Binding the loops of a Microcystis pentapeptide repeat protein

Picture a methionine flanked by isoleucines, with arginines around the edges. This patch of loops is our site on the target, a pentapeptide repeat-containing protein from Microcystis, and facing it is a helical minibinder of 74 residues. Every structure and binding outcome here is a prediction, with no laboratory measurement behind it.

The target sequence is: MADPSDLMKAMRRDKNLMDADLSDADLRHADLRRAILRDADLSGANLSGANLSGAMLIRANLSGANLRDADLSGAHLRRANLSHADLSGADLSGADLSGANLEGTKMPEGWEFSVRDS

The starting binder is: SKAEYEEELIFLLQMAKDDPKLFISIMKQYLKDNEGKIDEDYHNILREAVKDAGKIPSAVREVTRRIKESFRRQ

Folding the sequences together gives this model.
């Protein structure tokens, strides 16, 4: 369960969310553009329609997250855990997925041609 | 690895450089979490910028310059 203080920071668009506990949070349509979510726990979070463009998600835990239709364009997802996440309809244009865990992940159509090649 | 650590630091600096409040918040946490793991020069430069926001632009330029010099030696 999300830490209430961290959830409040996310809802106020505070960009420092390093190490935040946002597990199982309701973040539908949240504005997280360029948020710094390094090592954050977003496991099981509902991020459908959220704007994560340019966000730093290095080593973030997004396992089981709902990312349907999320904007992840230019996101930095190096070594992020996206296992069992749903990225259907998400925008991964220019995203860096180097070393990310994609086991069981539902990827958007055509994602291989849109992501940043490392 | 050293290269991965330095790339992450550049990313953090670029994301925070134009927002002094964010820079201070991020760097206080980063420096505490990475004490003993980061180059002592980077640590000292960034710590001074945390204490004096007027130093943030020069700190970002100098740490970025030093990291790029490290990459050129490979």
């Amino acid at each position: 369960m999300a830490d209430p203080s961290d959830l409040m920071k996310a809802m106020r668009r505070d960009k420092n969310l390093m190490d935040a506990d946002l597990s199982d949070a309701d973040l539908r349509h949240a504005d997280l553009r360029r948020a710094i979510l390094r090592d954050a726990d977003l496991s099981g979070a509902n991020l459908s329609g959220a704007n994560l463009s340019g966000a730093m998600l290095i080593r973030a835990n997004l396992s089981g997250a709902n990312l349907r239709d999320a904007d992840l364009s230019g996101a930095h997802l190096r070594r992020a855990n996206l296992s069992h996440a749903d990225l259907s309809g998400a925008d991964l244009s220019g995203a860096d997925l180097s070393g990310a865990n994609l086991e069981g992940t539902k990827m958007p159509e055509g994602w291989e041609f849109s992501v940043r090649d490392s | 690895s050293k290269a991965e650590y330095e790339e992450e630091l550049i990313f953090l600096l670029q994301m925070a450089k134009d927002d002094p409040k964010l820079f201070i918040s991020i760097m206080k946490q980063y420096l505490k979490d990475n004490e003993g793991k980061i180059d002592e020069d980077y640590h000292n430069i960034l710590r001074e910028a945390v204490k004096d926001a007027g130093k943030i632009p020069s700190a970002v330029r100098e740490v970025t310059r030093r990291i790029k010099e490290s990459f050129r030696r490979q």

That methionine is the target's Met56, and the isoleucines are Ile36 and Ile58. The binder's first helix covers them with Phe11, Leu12 and Met15, while its Glu4, Glu7 and Glu8 pair with target arginines. The second helix sets Leu22, Ser25, Ile26 and Gln29 around the target's Asn16. Each variant is made from the best binder so far, our working design, and compared with it. Mutations are always in the binder.

The Phe11Ile variant is predicted to bind the target far more avidly than the start. Phenylalanine rests on the target's Ile58, whereas isoleucine meets Met56 and His76, suggesting that a compact aliphatic side chain fits better here. This becomes the working design.

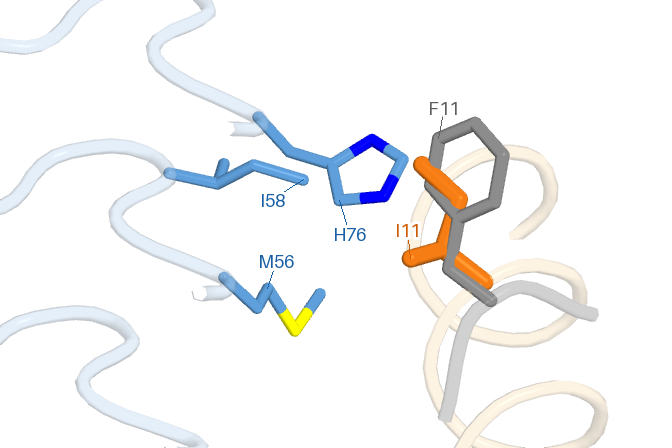
Phe11Ile, with the old side chain in gray, the new one in orange, and target Met56, Ile58 and His76 in blue. Dashes in these pictures mark polar contacts in a single prediction; a bond that most other predictions lack is treated as absent in the text.

With Glu8Asp, Leu12Ile, Met15Trp and Ile26Leu, the binder is predicted to engage much less strongly, and it has no reliable bound arrangement. In the working design, Glu8 forms salt bridges with target Arg38 and Arg59. A shorter acid might not reach them, and tryptophan might crowd the hydrophobic patch, but we cannot separate these effects.

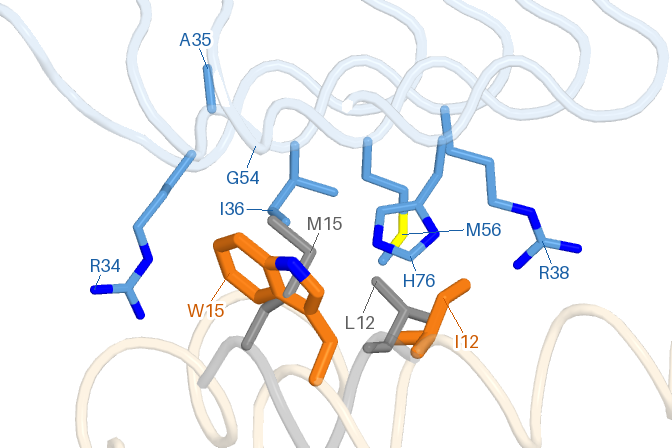
Met15Trp and Leu12Ile, with target residues including Arg34, Ile36 and Met56.

Combining Glu8Arg, Leu22Tyr, Ser25Gln and Ile26Thr yields a binder expected to grip far less firmly. Its position on the target is uncertain. Plausibly, the new arginine repels the target arginines that glutamate attracted, while the other mutations disturb contacts around target Asn16.

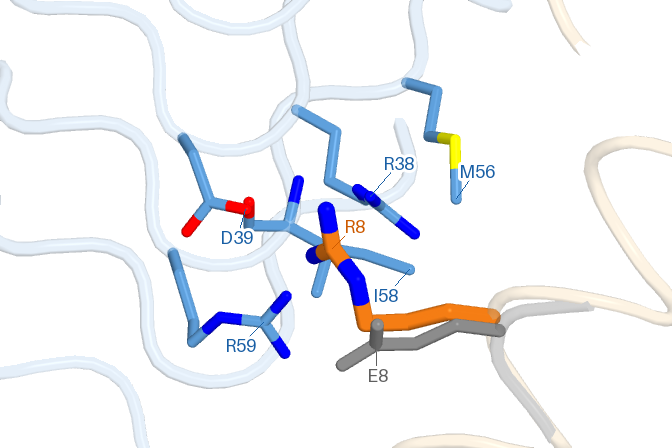
Glu8Arg, overlaid on the earlier design's pose, with target Arg38, Asp39 and Arg59.

The Glu8Pro and Leu12Tyr variant is expected to bind much less avidly, and no trustworthy complex emerges. Proline removes a charge and tends to disrupt helices, while tyrosine may be too large for leucine's place against target Ile36 and Met56. Either could be responsible.

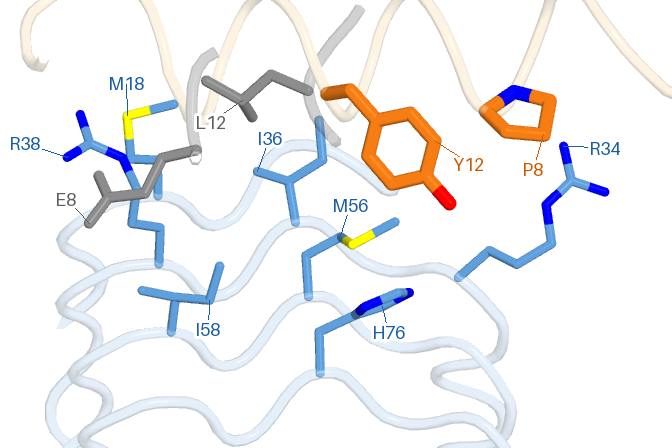
Leu12Tyr and Glu8Pro, with target residues including Ile36, Arg38, Met56 and Ile58.

With Ile26Val, the binder is predicted to engage about as strongly as the working design. Valine still reaches target Asn16, Met18 and Ile36, so the missing carbon seems dispensable. Binder Asp33 also gains a salt bridge to target Arg38, but the mutation is not kept.

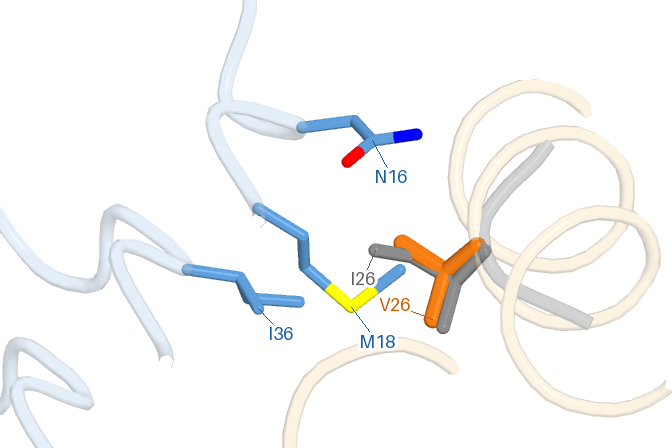
Ile26Val beside target Asn16, Met18 and Ile36.

Pairing Gln14Ser with Leu22Thr yields a far looser predicted grip. Gln14 only grazes target Arg34, and serine makes no lasting contact. Leu22 lies against target Lys15, Asn16 and Ile36, whereas threonine merely brushes the first two. Binder Met15 also leaves target Arg34 and Met56 for Lys15. The lost packing may outweigh a new salt bridge from binder Asp18 to target Arg34.

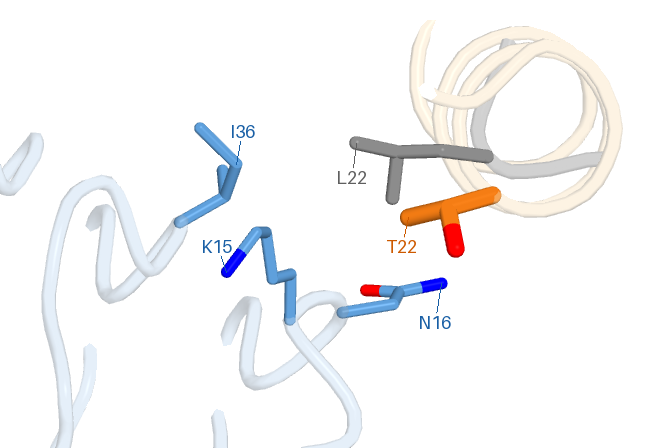
Leu22Thr beside target Lys15, Asn16 and Ile36.

The variant carrying Gln14Gly, Leu22Met, Ile26Trp and Asp33Asn is expected to bind far less avidly, and it cannot be placed with confidence. Asparagine removes a negative charge near target Asp19, which sounds helpful. However, glycine can destabilize a helix, and tryptophan may not fit where isoleucine meets target Met18 and Ile36.

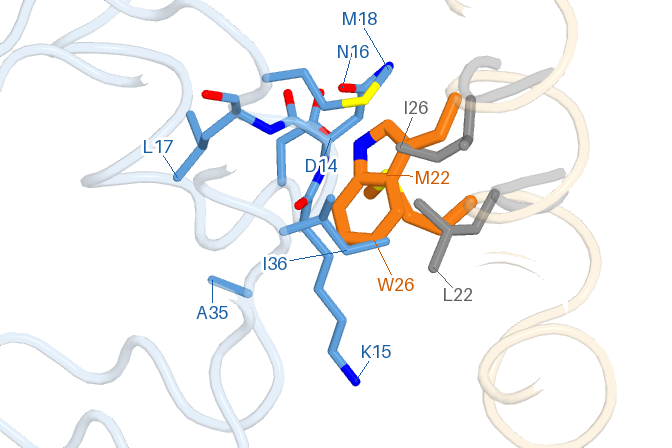
Ile26Trp and Leu22Met, overlaid on the earlier design's pose, with target Lys15, Asn16, Met18 and Ile36.

With Glu8Tyr alone, the binder is predicted to engage much less strongly, with no dependable pose. Here we can attribute the loss to one position. Glutamate lies against target Ile58 while pairing with Arg38 and Arg59, and a bulky neutral ring presumably cannot reproduce that combination of fit and charge.

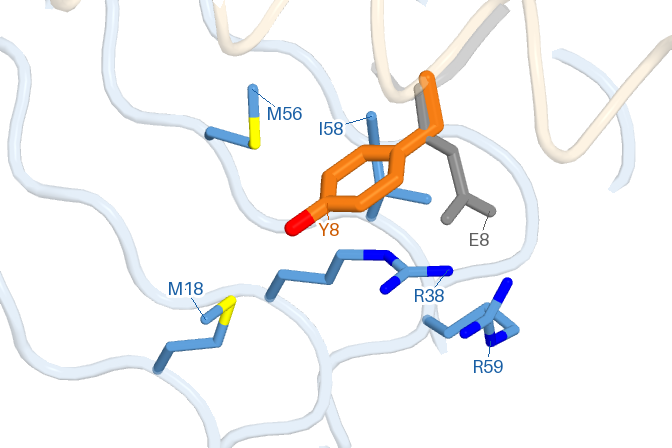
Glu8Tyr, with target residues including Arg38, Ile58 and Arg59.

Ala16Val with Ile26Val yields a binder expected to grip about as firmly as the working design. Val16 gains a faint touch on target Ile36, while Val26 keeps target Asn16 but loses Met18 and Ile36. Binder Ser25 adds a backbone hydrogen bond to target Asn16. These small changes may cancel, and the working design stands.

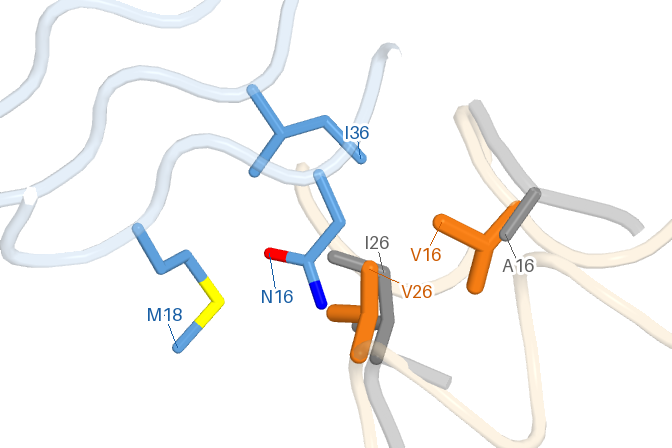
Ile26Val and Ala16Val, with target Asn16, Met18 and Ile36.

The Glu7Phe, Glu8Gln, Leu12Ala and Met15Val variant is predicted to bind much less avidly. It removes the acids that pair with target Arg78, Arg38 and Arg59, and shrinks the side chains covering target Ile36 and Met56. Both losses could matter, though without a credible complex we cannot tell how much.

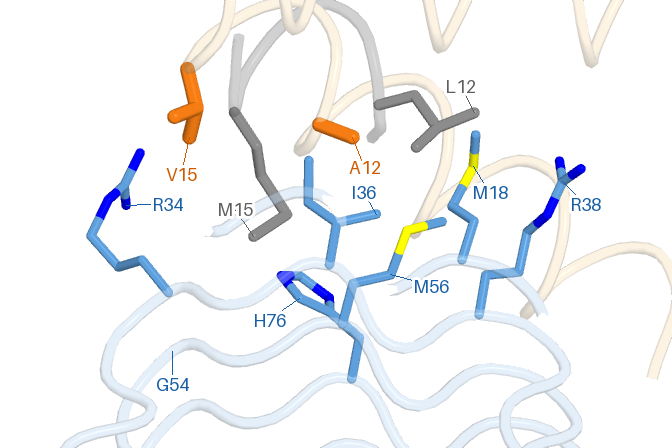
Met15Val and Leu12Ala, overlaid on the earlier design's pose, with target Arg34, Ile36 and Met56.

With Leu12Ile, the binder is predicted to engage about as strongly as the working design. Isoleucine holds on to target Met56, although both it and binder Leu22 lose target Ile36. A hydrophobic residue of the same size appears acceptable, but leucine stays.

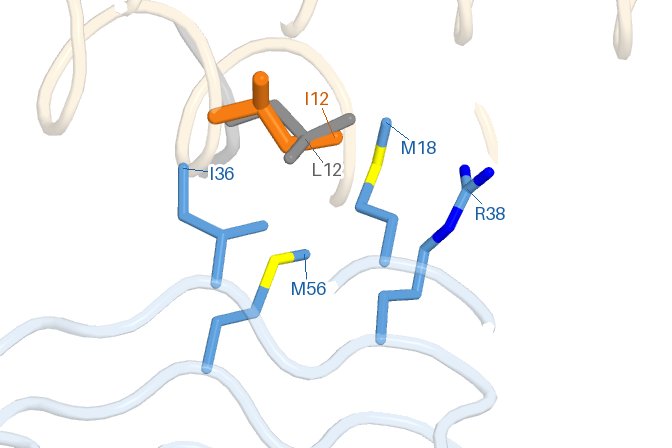
Leu12Ile, with target Met18, Ile36, Arg38 and Met56.

Leu22Tyr yields a binder whose computed grip is far less firm. Tyrosine keeps target Lys15 but trades Asn16 and Ile36 for Arg34, hydrogen bonding to its backbone. A new hydrogen bond apparently does not repay the loss of leucine's close fit.

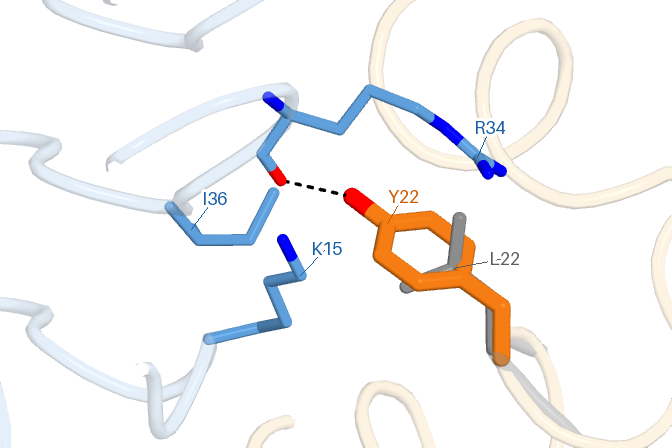
Leu22Tyr, with the old binder overlaid on the new pose, beside target Lys15, Arg34 and Ile36.

The Glu7Gln, Ala16Val, Ile26Val and Asn34Gln variant is predicted to bind more avidly, and it becomes the working design. Gln7 replaces a salt bridge to target Arg78 with a hydrogen bond, and Gln34, like asparagine, only skims target Arg38. Val16 brushes target Ile36, and Val26 keeps isoleucine's partners. Binder Ser25 gains a backbone hydrogen bond to target Asn16, while binder Met15 loses target Ile36. The two valines were neutral earlier, and these contacts do not clearly explain the gain.

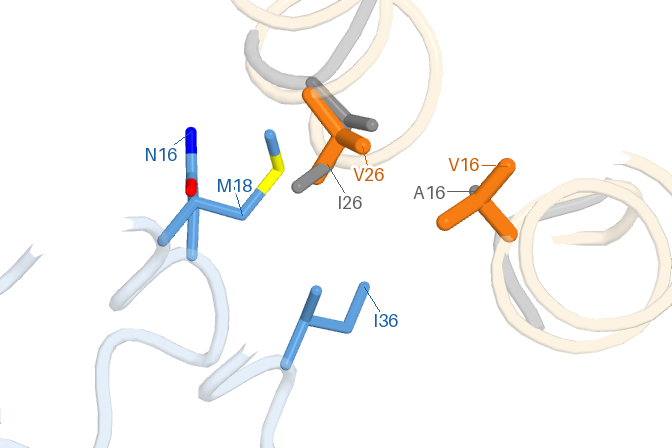
Ile26Val and Ala16Val beside target Asn16, Met18 and Ile36.

With Ile11Thr, Met15Ile, Ser25Trp and Tyr30Gln, the binder is predicted to engage far less strongly, and its placement is unresolved. The first two mutations alter residues covering target Met56. Tryptophan removes the serine hydroxyl beside target Asn16, and glutamine removes the ring lying on target Arg38. Any of these might contribute.

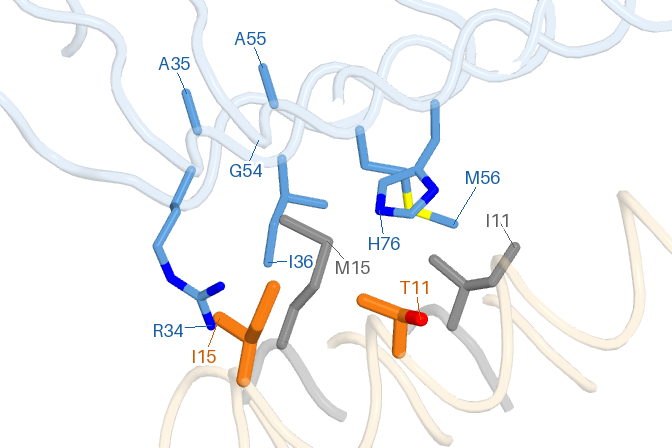
Met15Ile and Ile11Thr, overlaid on the earlier design's pose, with target Arg34, Ala55, Met56 and His76.

Val16Trp with Gln34Phe yields a binder expected to grip much less firmly. Tryptophan finds no stable partner, and phenylalanine only grazes target Arg38. Binder Leu12 loses target Ile36, binder Met15 shifts from target Met56 to Ile36, and binder Ser25 loses its backbone hydrogen bond. The added bulk may be unsettling neighboring contacts.

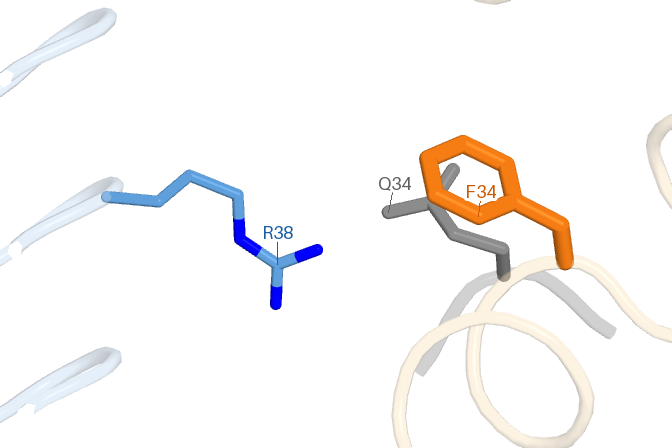
Gln34Phe beside target Arg38.

The Glu4Trp and Leu12Ser variant is expected to bind far less avidly. Tryptophan exchanges a salt bridge with target Arg79 for packing against Arg78, Arg79 and Ser98. Serine gives up leucine's hold on target Ile36 and Met56, scarcely reaching Arg38 and Met56. Binder Glu8 swaps target Arg59 for Arg78 and Arg79, and binder Ile11 gains target Ile58. New contacts toward the edge may not compensate for a gap in the center.

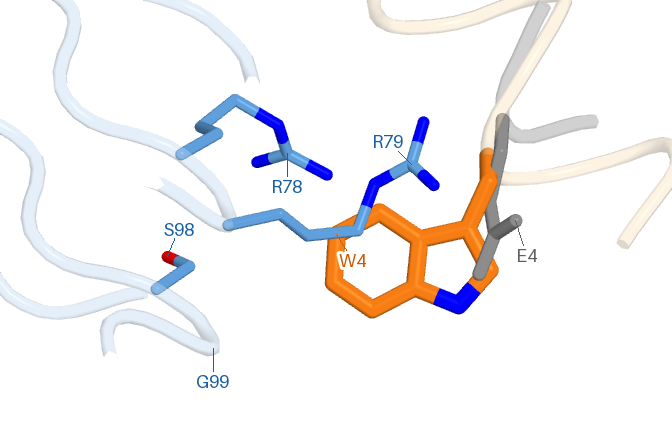
Glu4Trp, with target Arg78, Arg79, Ser98 and Gly99.

With Ala3Arg and Gln34Val, the binder is predicted to engage more strongly, and both mutations join the working design. Position 3 has no persistent target contact before or after, position 34 still just brushes target Arg38, and binder Val26 loses target Ile36. The contacts leave this improvement unexplained.

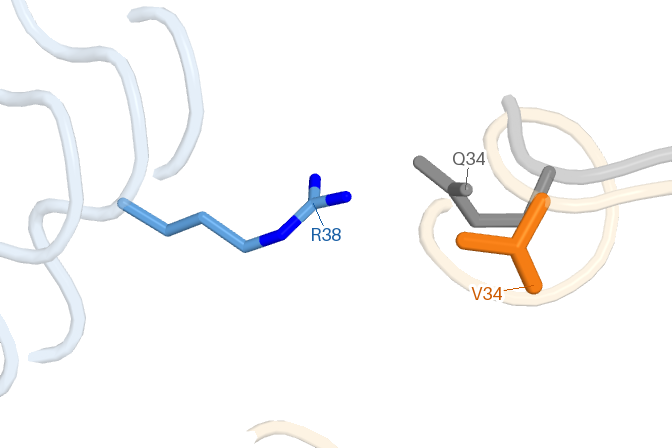
Gln34Val beside target Arg38.

Ile11Leu with Tyr30Phe yields a modelled grip about as firm as the working design's. Leucine keeps target Met56 and His76, while phenylalanine keeps target Arg38 and adds Met18. Binder Glu8 shifts some packing from target Arg38 to Met56. The tyrosine hydroxyl seems unnecessary, though neither mutation is adopted.

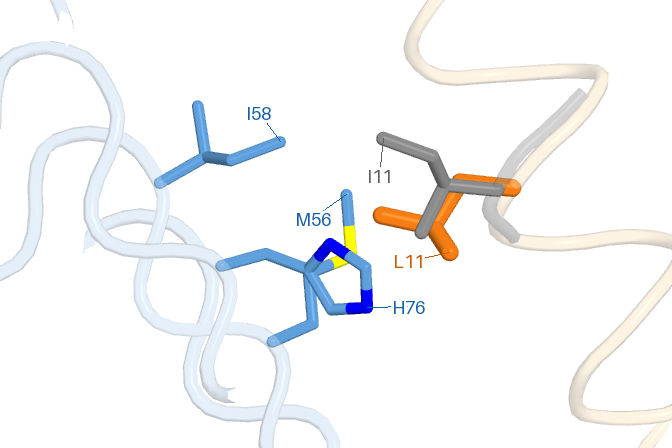
Ile11Leu, with target Met56, Ile58 and His76.

The Gln29Asp and Lys68Glu variant is predicted to bind about as well as the working design, which stays unchanged. Aspartate retains the hydrogen bond to target Asn16 and the packing against Met18, but loses hydrogen bonds to Asp19 and the Met18 backbone. Position 68, on the binder's fourth helix, has no regular target partner either way. Binder Val26 regains target Ile36, perhaps offsetting the losses.

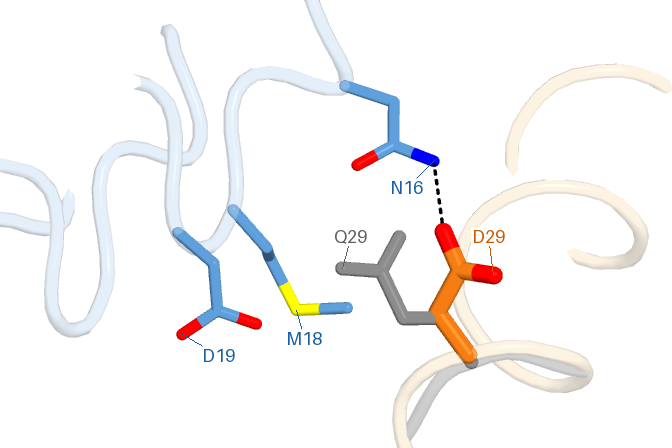
Gln29Asp beside target Asn16, Met18 and Asp19.

The best design overall therefore carries Ala3Arg, Glu7Gln, Phe11Ile, Ala16Val, Ile26Val and Asn34Val. It is predicted to bind far better than the start, with a confidently modelled interface.

Its sequence is: SKREYEQELIILLQMVKDDPKLFISVMKQYLKDVEGKIDEDYHNILREAVKDAGKIPSAVREVTRRIKESFRRQ

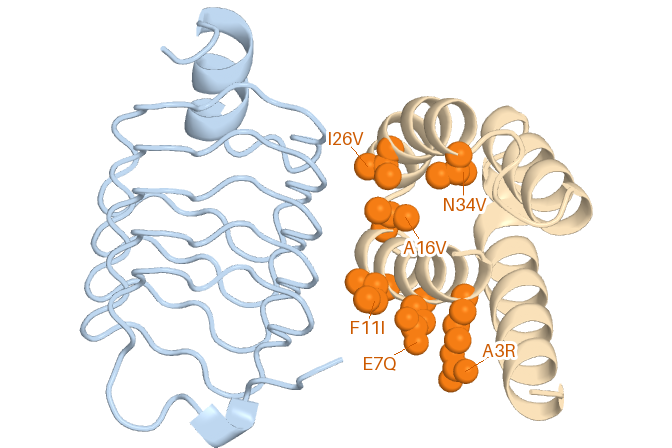
The whole final complex, with the target in pale blue, the binder in pale orange, and side chains that differ from the start as orange spheres.

So what does this target want? The predictions favor medium-sized hydrophobic side chains over its Met56 and Ile36: isoleucine or leucine at binder positions 11 and 12, and methionine at 15, although that methionine is never changed alone. Beside them, they favor glutamate at position 8, pairing with target Arg38 and Arg59. Every variant that replaces it fares far worse. Binder Glu4 keeps its salt bridge to target Arg79, while position 7 can do without a charge.

On the binder's second helix, the predictions favor leucine at 22, valine or isoleucine at 26, hydrogen bond partners for target Asn16 at 25 and 29, and an aromatic ring at 30 against target Arg38. They argue against tyrosine at 8 or 22 and phenylalanine at 11. More tentatively, because those mutations come in groups, they also argue against shrinking binder Leu12 or putting tryptophan in and around this interface.